User: The target is a STAS/SEC14 domain-containing protein from Alphaproteobacteria.

Target sequence: MMPLKFTIDHEKRFVHATAEDRVVLKDVEDYFDALMVQDAMPYPKLIDATYARFEASDDDIMALGARVSAYAAVDPRGPICLVAVTNHAIDTLRRFANLGGASRAAKIVNTVEEGRRWLAEQMK

Starting nanobody, numbered sequentially along the chain: EVQLVESGGGLVQPGRSLTLSCAASGFTVSLAVLGWYRQAPGKQRELVAAILLGNTFYADSVKGRFTISRDNAKNSIYLQMNSLRPEDTALYYCAAVPFGQSELYWGQGTQVTVSS

A model of the two together, with the target as the first chain:
Amino acid sequence: MMPLKFTIDHEKRFVHATAEDRVVLKDVEDYFDALMVQDAMPYPKLIDATYARFEASDDDIMALGARVSAYAAVDPRGPICLVAVTNHAIDTLRRFANLGGASRAAKIVNTVEEGRRWLAEQMK
Amino acid sequence: EVQLVESGGGLVQPGRSLTLSCAASGFTVSLAVLGWYRQAPGKQRELVAAILLGNTFYADSVKGRFTISRDNAKNSIYLQMNSLRPEDTALYYCAAVPFGQSELYWGQGTQVTVSS
């Protein structure tokens, strides 16, 4: 089972991802690479991390920042919304997301419905 | 050649402030991922603060007390450390991933000692 699965809907210009179990930096990097290859970096993205456990070392945080910086220089990035519910999950995900949110709208919400609503507001 | 040179470390009393500086050469800091790590005796090195463009990250142990900043004109990185505590005693390293690269570069470190 892949811990980070995603669907890219080119007709609706939308990315829906689900993170489950242990998610590490490589999973996140593979996700960004796939978006880049399919020209989906500008799409709004909903990442449901309700059942995910993210593991990131300090070097992983720096490496994610480097990846984000390289993408920001060559492609506009659409808004991103992450769904998480426990304080521990939110704090852990925040470590991944703090540098990754550079140059775009980003938010952590508690439900998928809230996330879809927020993303719709960003695309107006 | 990428180089990072730290300065500003020293011995200070608890509750005092200290500013660390890092002069970068061989790359431009403006789009780089920049950070400060520290390593206390007998402990693993930890990321204290990082900055990329306008976004920052702080370890929970220093949030509200430490501030990372960047001066693009001087090609330098800073760490303002306020309300210092004995547990902040460590060797502090400037670190960077230059734009377009994946390698993490390190300075030689500057010692900060917080003691009565």
């Amino acid at each position: 089972m892949m811990p980070l699965k995603f669907t890219i809907d080119h007709e609706k210009r939308f990315v829906h991802a689900t993170a489950e179990d242990r998610v590490v930096l490589k999973d996140v990097e593979d996700y960004f690479d796939a978006l880049m290859v399919q020209d989906a970096m500008p799409y709004p993205k909903l990442i449901d991390a309700t059942y995910a456990r993210f593991e990131a070392s300090d070097d992983d945080i720096m490496a994610l920042g480097a990846r984000v910086s390289a993408y920001a220089a060559v492609d506009p990035r659409g808004p991103i919304c992450l769904v998480a519910v426990t304080n521990h999950a939110i704090d852990t995900l925040r470590r991944f997301a703090n540098l990754g949110g550079a140059s775009r709208a980003a938010k952590i919400v508690n439900t998928v419905e809230e996330g879809r609503r927020w993303l719709a507001e960003q695309m107006k | 050649e990428v180089q990072l040179v730290e300065s500003g470390g020293g011995l200070v009393q608890p509750g005092r402030s200290l500013t660390l500086s890092c002069a970068a050469s061989g790359f431009t800091v403006s789009l780089a991922v920049l950070g400060w790590y520290r390593q206390a005796p007998g402990k693993q090195r930890e990321l204290v603060a990082a900055i990329l463009l306008g976004n920052t990250f702080y370890a929970d142990s220093v949030k509200g007390r430490f501030t990372i900043s960047r001066d693009n004109a001087k090609n330098s990185i800073y760490l303002q450390m306020n309300s210092l505590r004995p547990e902040d005693t460590a060797l502090y390293y400037c670190a960077a991933v230059p734009f377009g690269q994946s390698e993490l570069y390190w300075g030689q470190g500057t010692q900060v000692t917080v003691s009565s």

Advisor: All structures and binding outcomes here are computed predictions, not measurements.

User: Say we change the binder's L to N at position 52, N to G at 55, F to I at 57 and L to I at 104. Gain, loss or no real change?

Advisor: A predicted gain, making this the baseline. L52 lay against target G65, V68, S69 and A102; N52 instead hydrogen-bonds to target S69 and the L99 backbone. G55 gives up a bond to target N98, I57 trades target I61 for N98 and L99, and I104 shifts from target M62 to D59. No single replacement can take the credit.

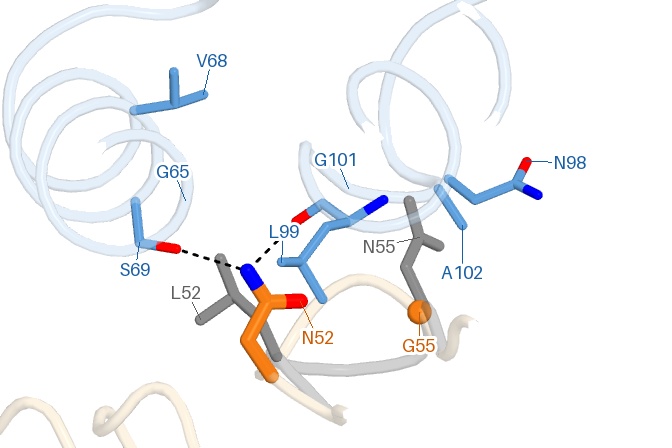
L to N at 52 and N to G at 55, with old side chains gray, new ones orange and target residues, including S69, N98 and L99, blue. Here and below, any dashes link polar atoms that lie close in one sampled model; the text follows the consensus of the predictions, so the two can differ.

User: Might L to Y at position 34, I to F at 51, N to T at 52 and I to T at 57 weaken binding?

Advisor: Yes, far poorer binding is expected. No reliable bound arrangement emerges. Disturbing the contacts of binder N52 and I57 around target L99 may contribute.

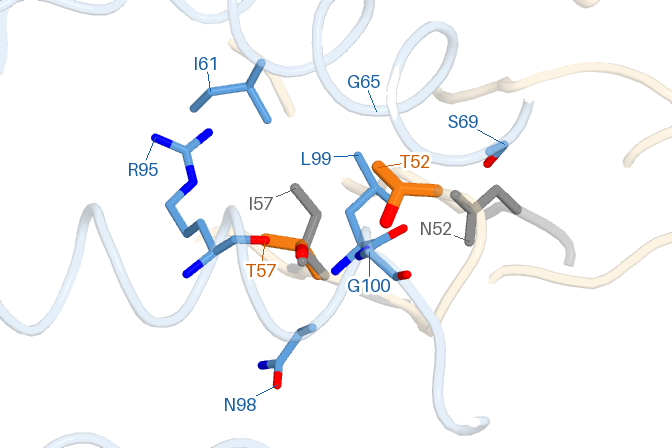
N to T at 52 and I to T at 57, overlaid on the baseline pose near target S69, R95 and L99.

User: Explain what N to Y at position 52 does alone.

Advisor: It greatly impairs predicted binding, leaving the binder's placement uncertain. The ring probably cannot fit where the small amide bonded to target S69 and L99.

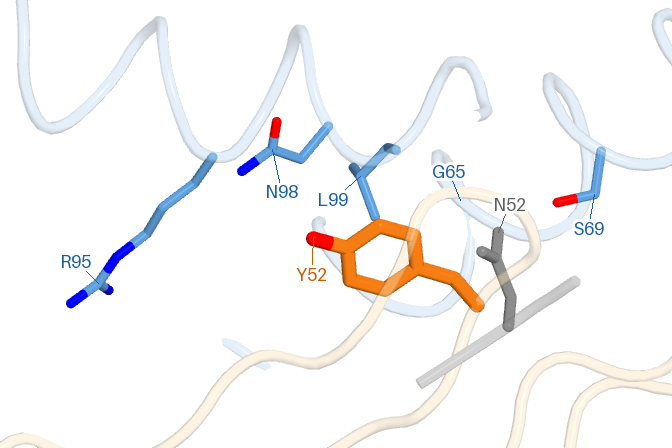
N to Y at 52, near target G65, S69 and L99.

User: With A to R at position 50, would the binder hold on more firmly?

Advisor: No, far less firmly in the prediction, with no convincing complex. Binder A50 rests against target L99, apparently leaving little room for a long, charged side chain.

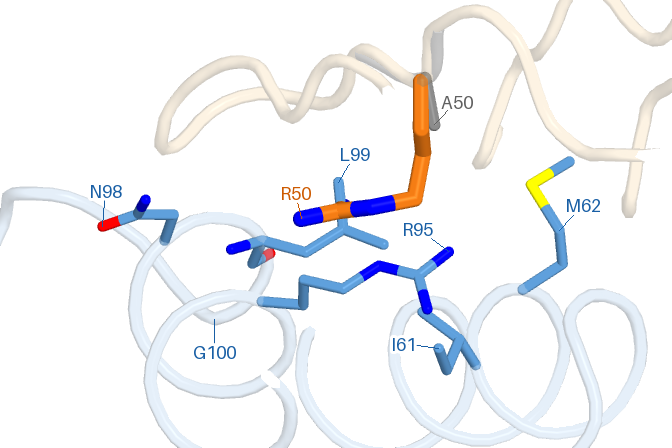
A to R at 50, overlaid on the baseline pose near target I61, M62 and L99.

User: Would a variant with L to P at position 34, N to P at 52, G to K at 55 and I to L at 104 beat the baseline?

Advisor: Probably not; it is predicted to fall short. P52 still touches target L99 but lacks asparagine's hydrogen bonds, and binder I57 leaves target R95 and L99. New contacts, including K55 with target N98 and L104 with target M62, apparently cannot compensate.

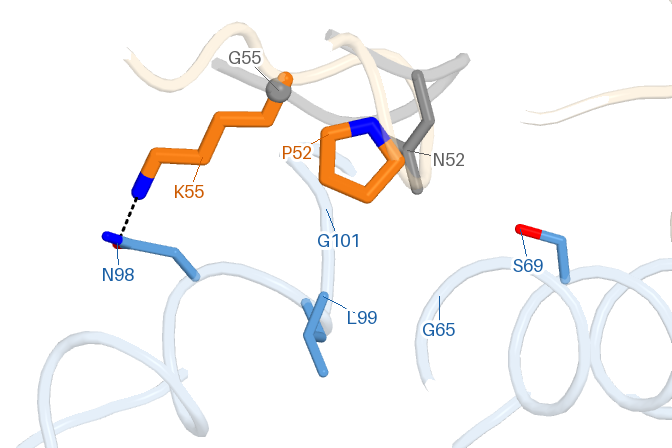
N to P at 52 and G to K at 55, near target S69, N98 and L99.

User: Say we change G to N at position 55. Gain, loss or neither?

Advisor: No real change is predicted, so glycine stays. G55 only grazes target N98, whereas asparagine rests against it and bonds to its backbone. That bond may merely repay the cost of shedding water.

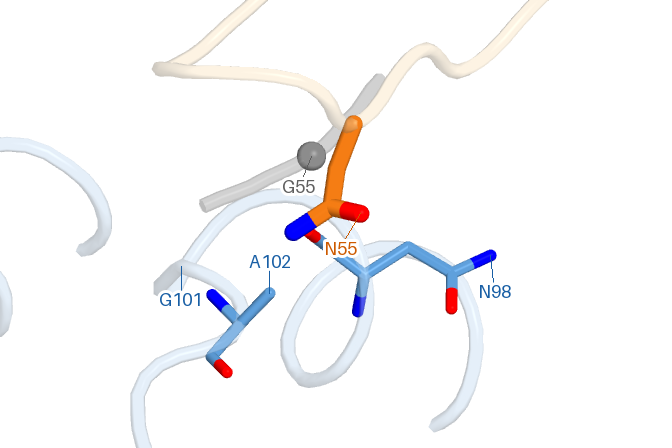
G to N at 55, near target N98, G101 and A102.

User: Might L to G at position 53 make binding poorer?

Advisor: No; it is predicted to bind better and becomes the baseline. Neither residue touches the target consistently, but neighboring binder N52 gains a hydrogen bond to the target's G65 backbone. Glycine's flexibility may help the CDR2 loop settle.

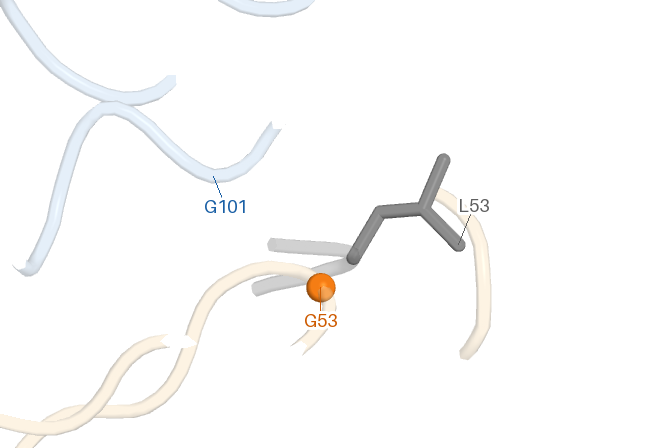
L to G at 53, with target G101.

User: Explain what V to I at position 33 does.

Advisor: It impairs predicted binding. In CDR1, valine nestles against target M62, G65, A66 and L99. Isoleucine loses the last contact, and binder N52 loses its bond to target G65, suggesting that one extra carbon disturbs a close fit.

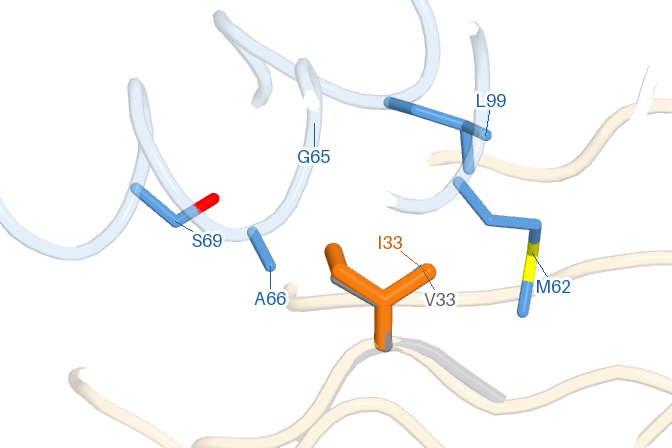
V to I at 33, near target M62, G65, A66 and L99.

User: Would I to W at position 57 give a firmer hold?

Advisor: No, a weaker one is expected. Both side chains lie against target R95 and L99, so the contacts do not explain the loss.

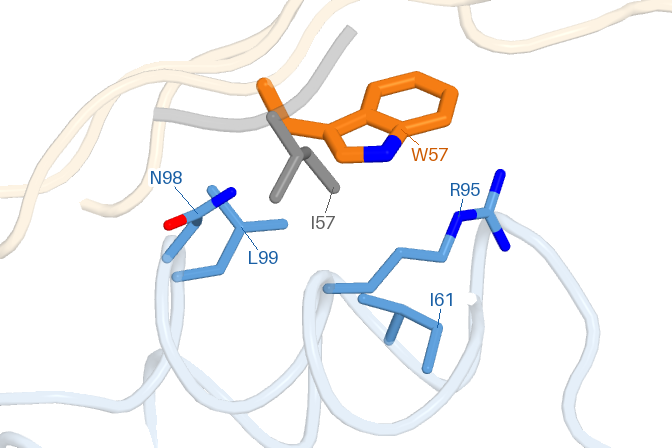
I to W at 57, near target R95 and L99.

User: Assuming a step combines L to H at position 34, I to V at 51, N to R at 52 and Y to N at 58, would it beat the baseline?

Advisor: Probably not; it is predicted to fall far short. R52 keeps a hydrogen bond to target S69 but loses those to the G65 and L99 backbones. The other three positions have little or no target contact, though their replacements could unsettle the nanobody's fold.

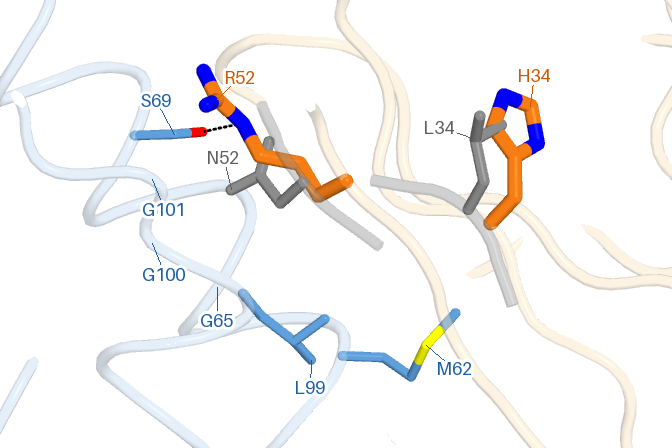
N to R at 52 and L to H at 34, near target M62, S69 and L99.

User: Say we change N to M at position 52. Gain, loss or no real change?

Advisor: A predicted loss. Methionine touches target G65 and L99 but makes none of the amide's hydrogen bonds, and binder A50 leaves target L99. Nonpolar contact seems a poor substitute here.

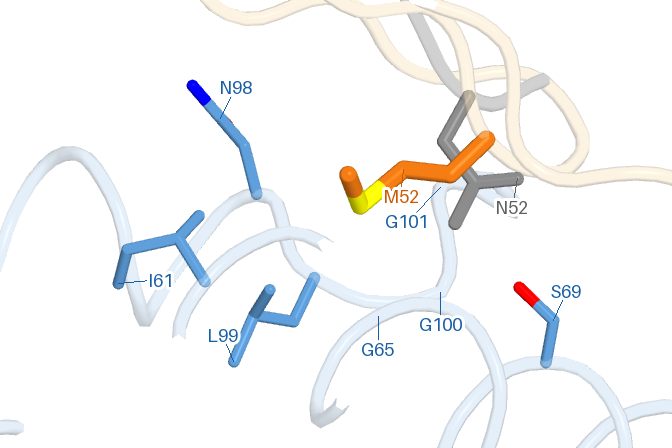
N to M at 52, near target G65, S69 and L99.

User: Might N to D at position 52 weaken binding?

Advisor: Yes, poorer binding is expected. Aspartate keeps the bond to target S69 but exchanges backbone bonds with G65 and L99 for one with target G100, while binder A50 loses its contact. Unlike asparagine, its charged side chain cannot donate hydrogen bonds to backbone carbonyls, which may explain this.

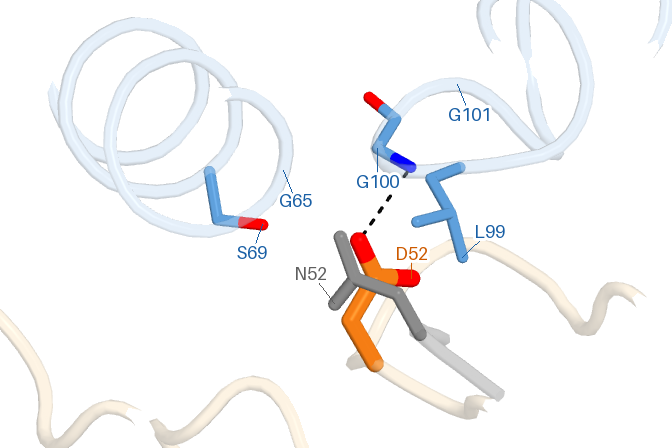
N to D at 52, near target S69, L99 and G100.

User: Explain the combined effect of N to Y at position 52, T to F at 56, I to A at 57 and F to Y at 99.

Advisor: They greatly impair predicted binding. Y52 loses asparagine's bonds and reaches target I61 and M62, A57 scarcely meets target R95, and Y99 moves from target A70 and A73 to S69. Additions, including F56's backbone bond to target N98 and a salt bridge from binder R45 to target D59, seem insufficient.

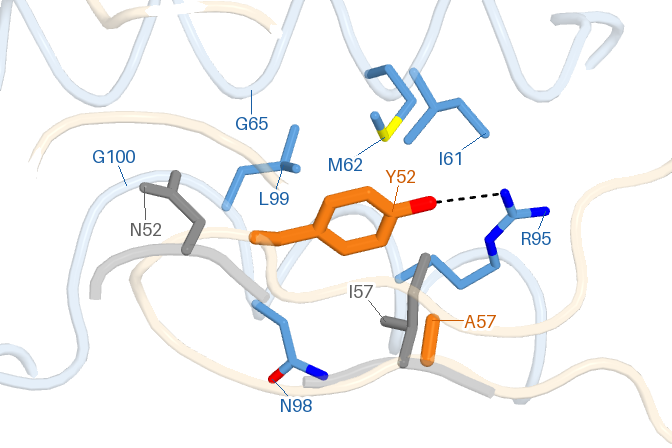
N to Y at 52 and I to A at 57, near target I61, M62, R95 and L99.

User: With A to Q at position 50, would the binder hold more firmly?

Advisor: No, a far weaker hold is predicted, with no dependable placement. Glutamine is neutral yet fares like arginine, suggesting that the spot against target L99 cannot take a larger polar group, charged or not.

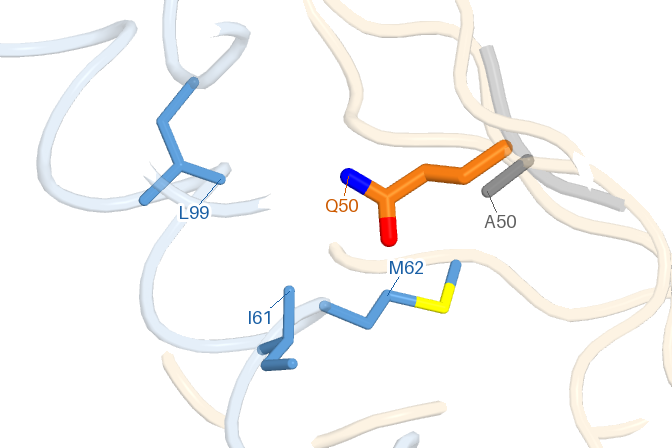
A to Q at 50, near target I61, M62 and L99.

User: If built, would a variant with L to N at position 31 beat the baseline?

Advisor: Most likely, yes; it is predicted to bind better and is carried forward. Neither residue makes lasting target contact, so the effect looks indirect. In CDR3, binder F99 trades target A73 for A66 and S69, and binder G100 bonds backbone to backbone with target A66, although N52 loses its bond to target G65.

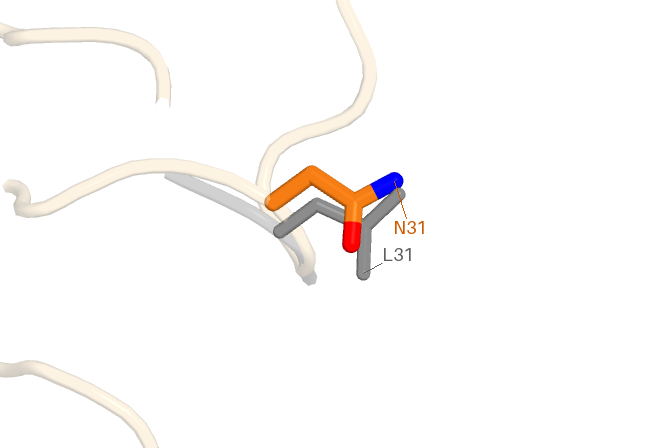
L to N at 31, with no target residue close enough to draw.

User: Say we combine V to S at position 33, G to F at 35, G to N at 55 and G to K at 100. Gain, loss or neither?

Advisor: A large predicted loss, without a credible complex. Serine may forfeit valine's nonpolar contacts, phenylalanine may crowd target M62, and lysine may disturb the backbone bond to target A66. This step cannot separate those possibilities.

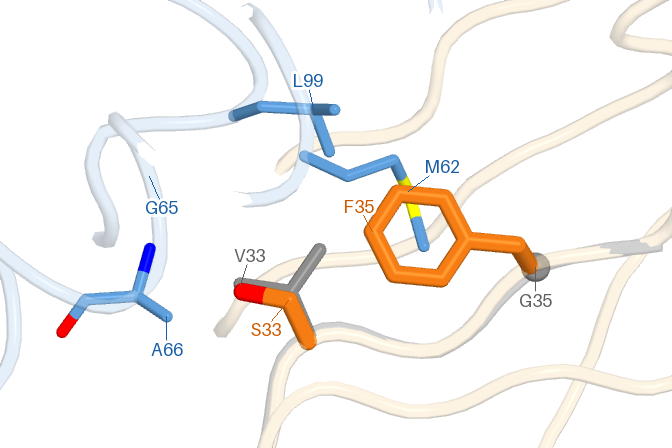
V to S at 33 and G to F at 35, overlaid on the baseline pose near target M62, A66 and L99.

User: Might binding suffer with N to V at position 52, I to F at 57, G to S at 100 and S to T at 102?

Advisor: Yes, far poorer binding is expected. V52 touches target L99 without hydrogen bonding, and S100 loses the backbone bond to target A66. F57 keeps isoleucine's partners and T102 only brushes the target, so the missing bonds are plausible causes.

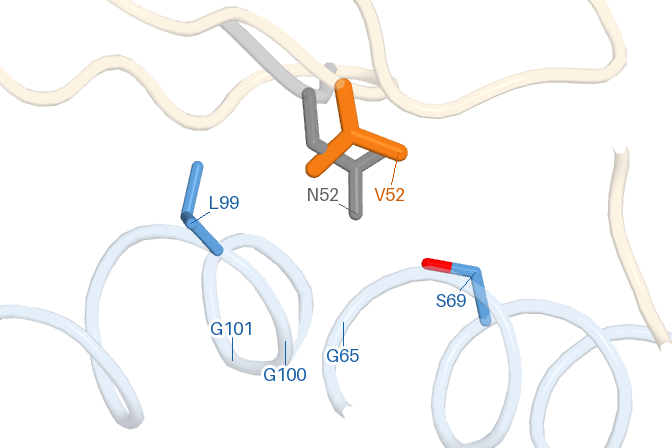
N to V at 52, near target S69 and L99.

User: Explain what A to Y at position 95 does.

Advisor: It severely impairs predicted binding, and no clear binding position emerges. This alanine at the base of CDR3 just reaches target M62; a tyrosine ring probably overfills the space.

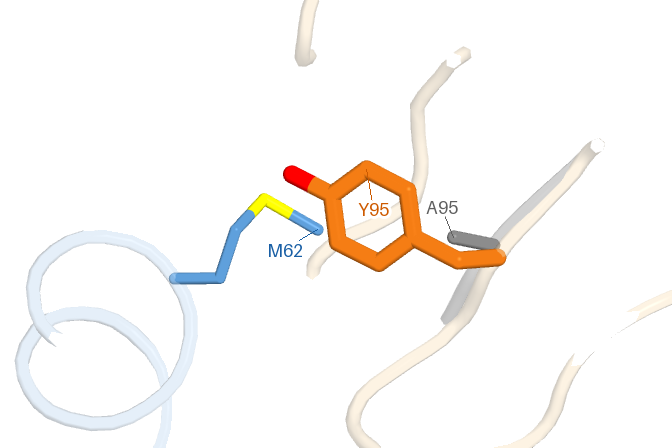
A to Y at 95, overlaid on the baseline pose near target M62.

User: Would I to F at position 57 alone give a firmer hold?

Advisor: No, a weaker one is predicted. Phenylalanine keeps contact with target R95 and L99, but binder V33 leaves target L99 while binder L47 gains target M62. As with tryptophan, a ring may fit less well than isoleucine.

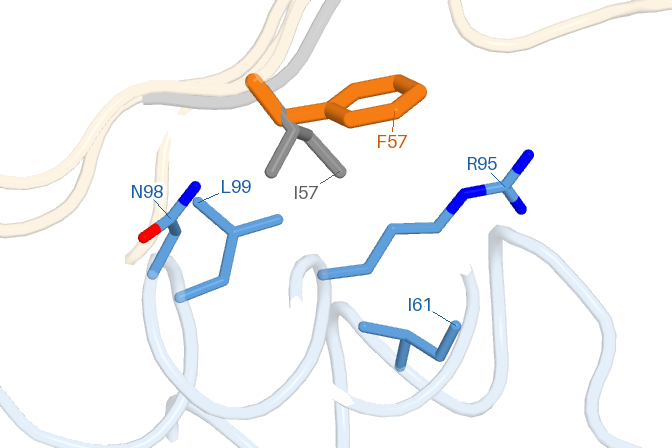
I to F at 57, near target I61, R95 and L99.

User: Which design comes out best overall?

Advisor: The one carrying N31, N52, G53, G55, I57 and I104. It has a confidently modelled interface and is predicted to bind far better than the starting nanobody.

Its sequence: EVQLVESGGGLVQPGRSLTLSCAASGFTVSNAVLGWYRQAPGKQRELVAAINGGGTIYADSVKGRFTISRDNAKNSIYLQMNSLRPEDTALYYCAAVPFGQSEIYWGQGTQVTVSS

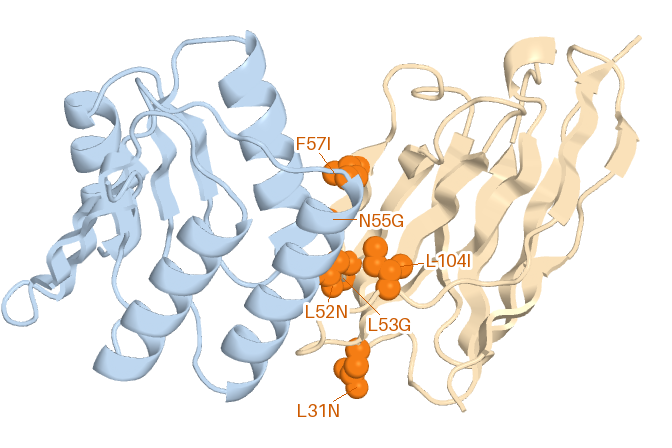
The final complex, with the target pale blue, the binder pale orange and side chains that differ from the start as orange spheres.

User: What does this target want from a binder?

Advisor: The predictions favor compact nonpolar side chains around target M62 and L99, supplied by binder V33, A50, I57 and V97. Beside them, they favor asparagine at 52, whose short amide bonds to both target S69 and the L99 backbone.

Binder F99 covers target A66, S69 and A70, while binder G100 bonds to the target's A66 backbone. Framework Y37 and L47, with binder I104, meet target D58 and D59, though no step isolates these contributions. Away from direct contact, the predictions prefer N31 and G53 to leucines.

They argue against bulk at binder positions 50 and 95, isoleucine at 33, aromatic rings at 57, and giving up the amide at 52.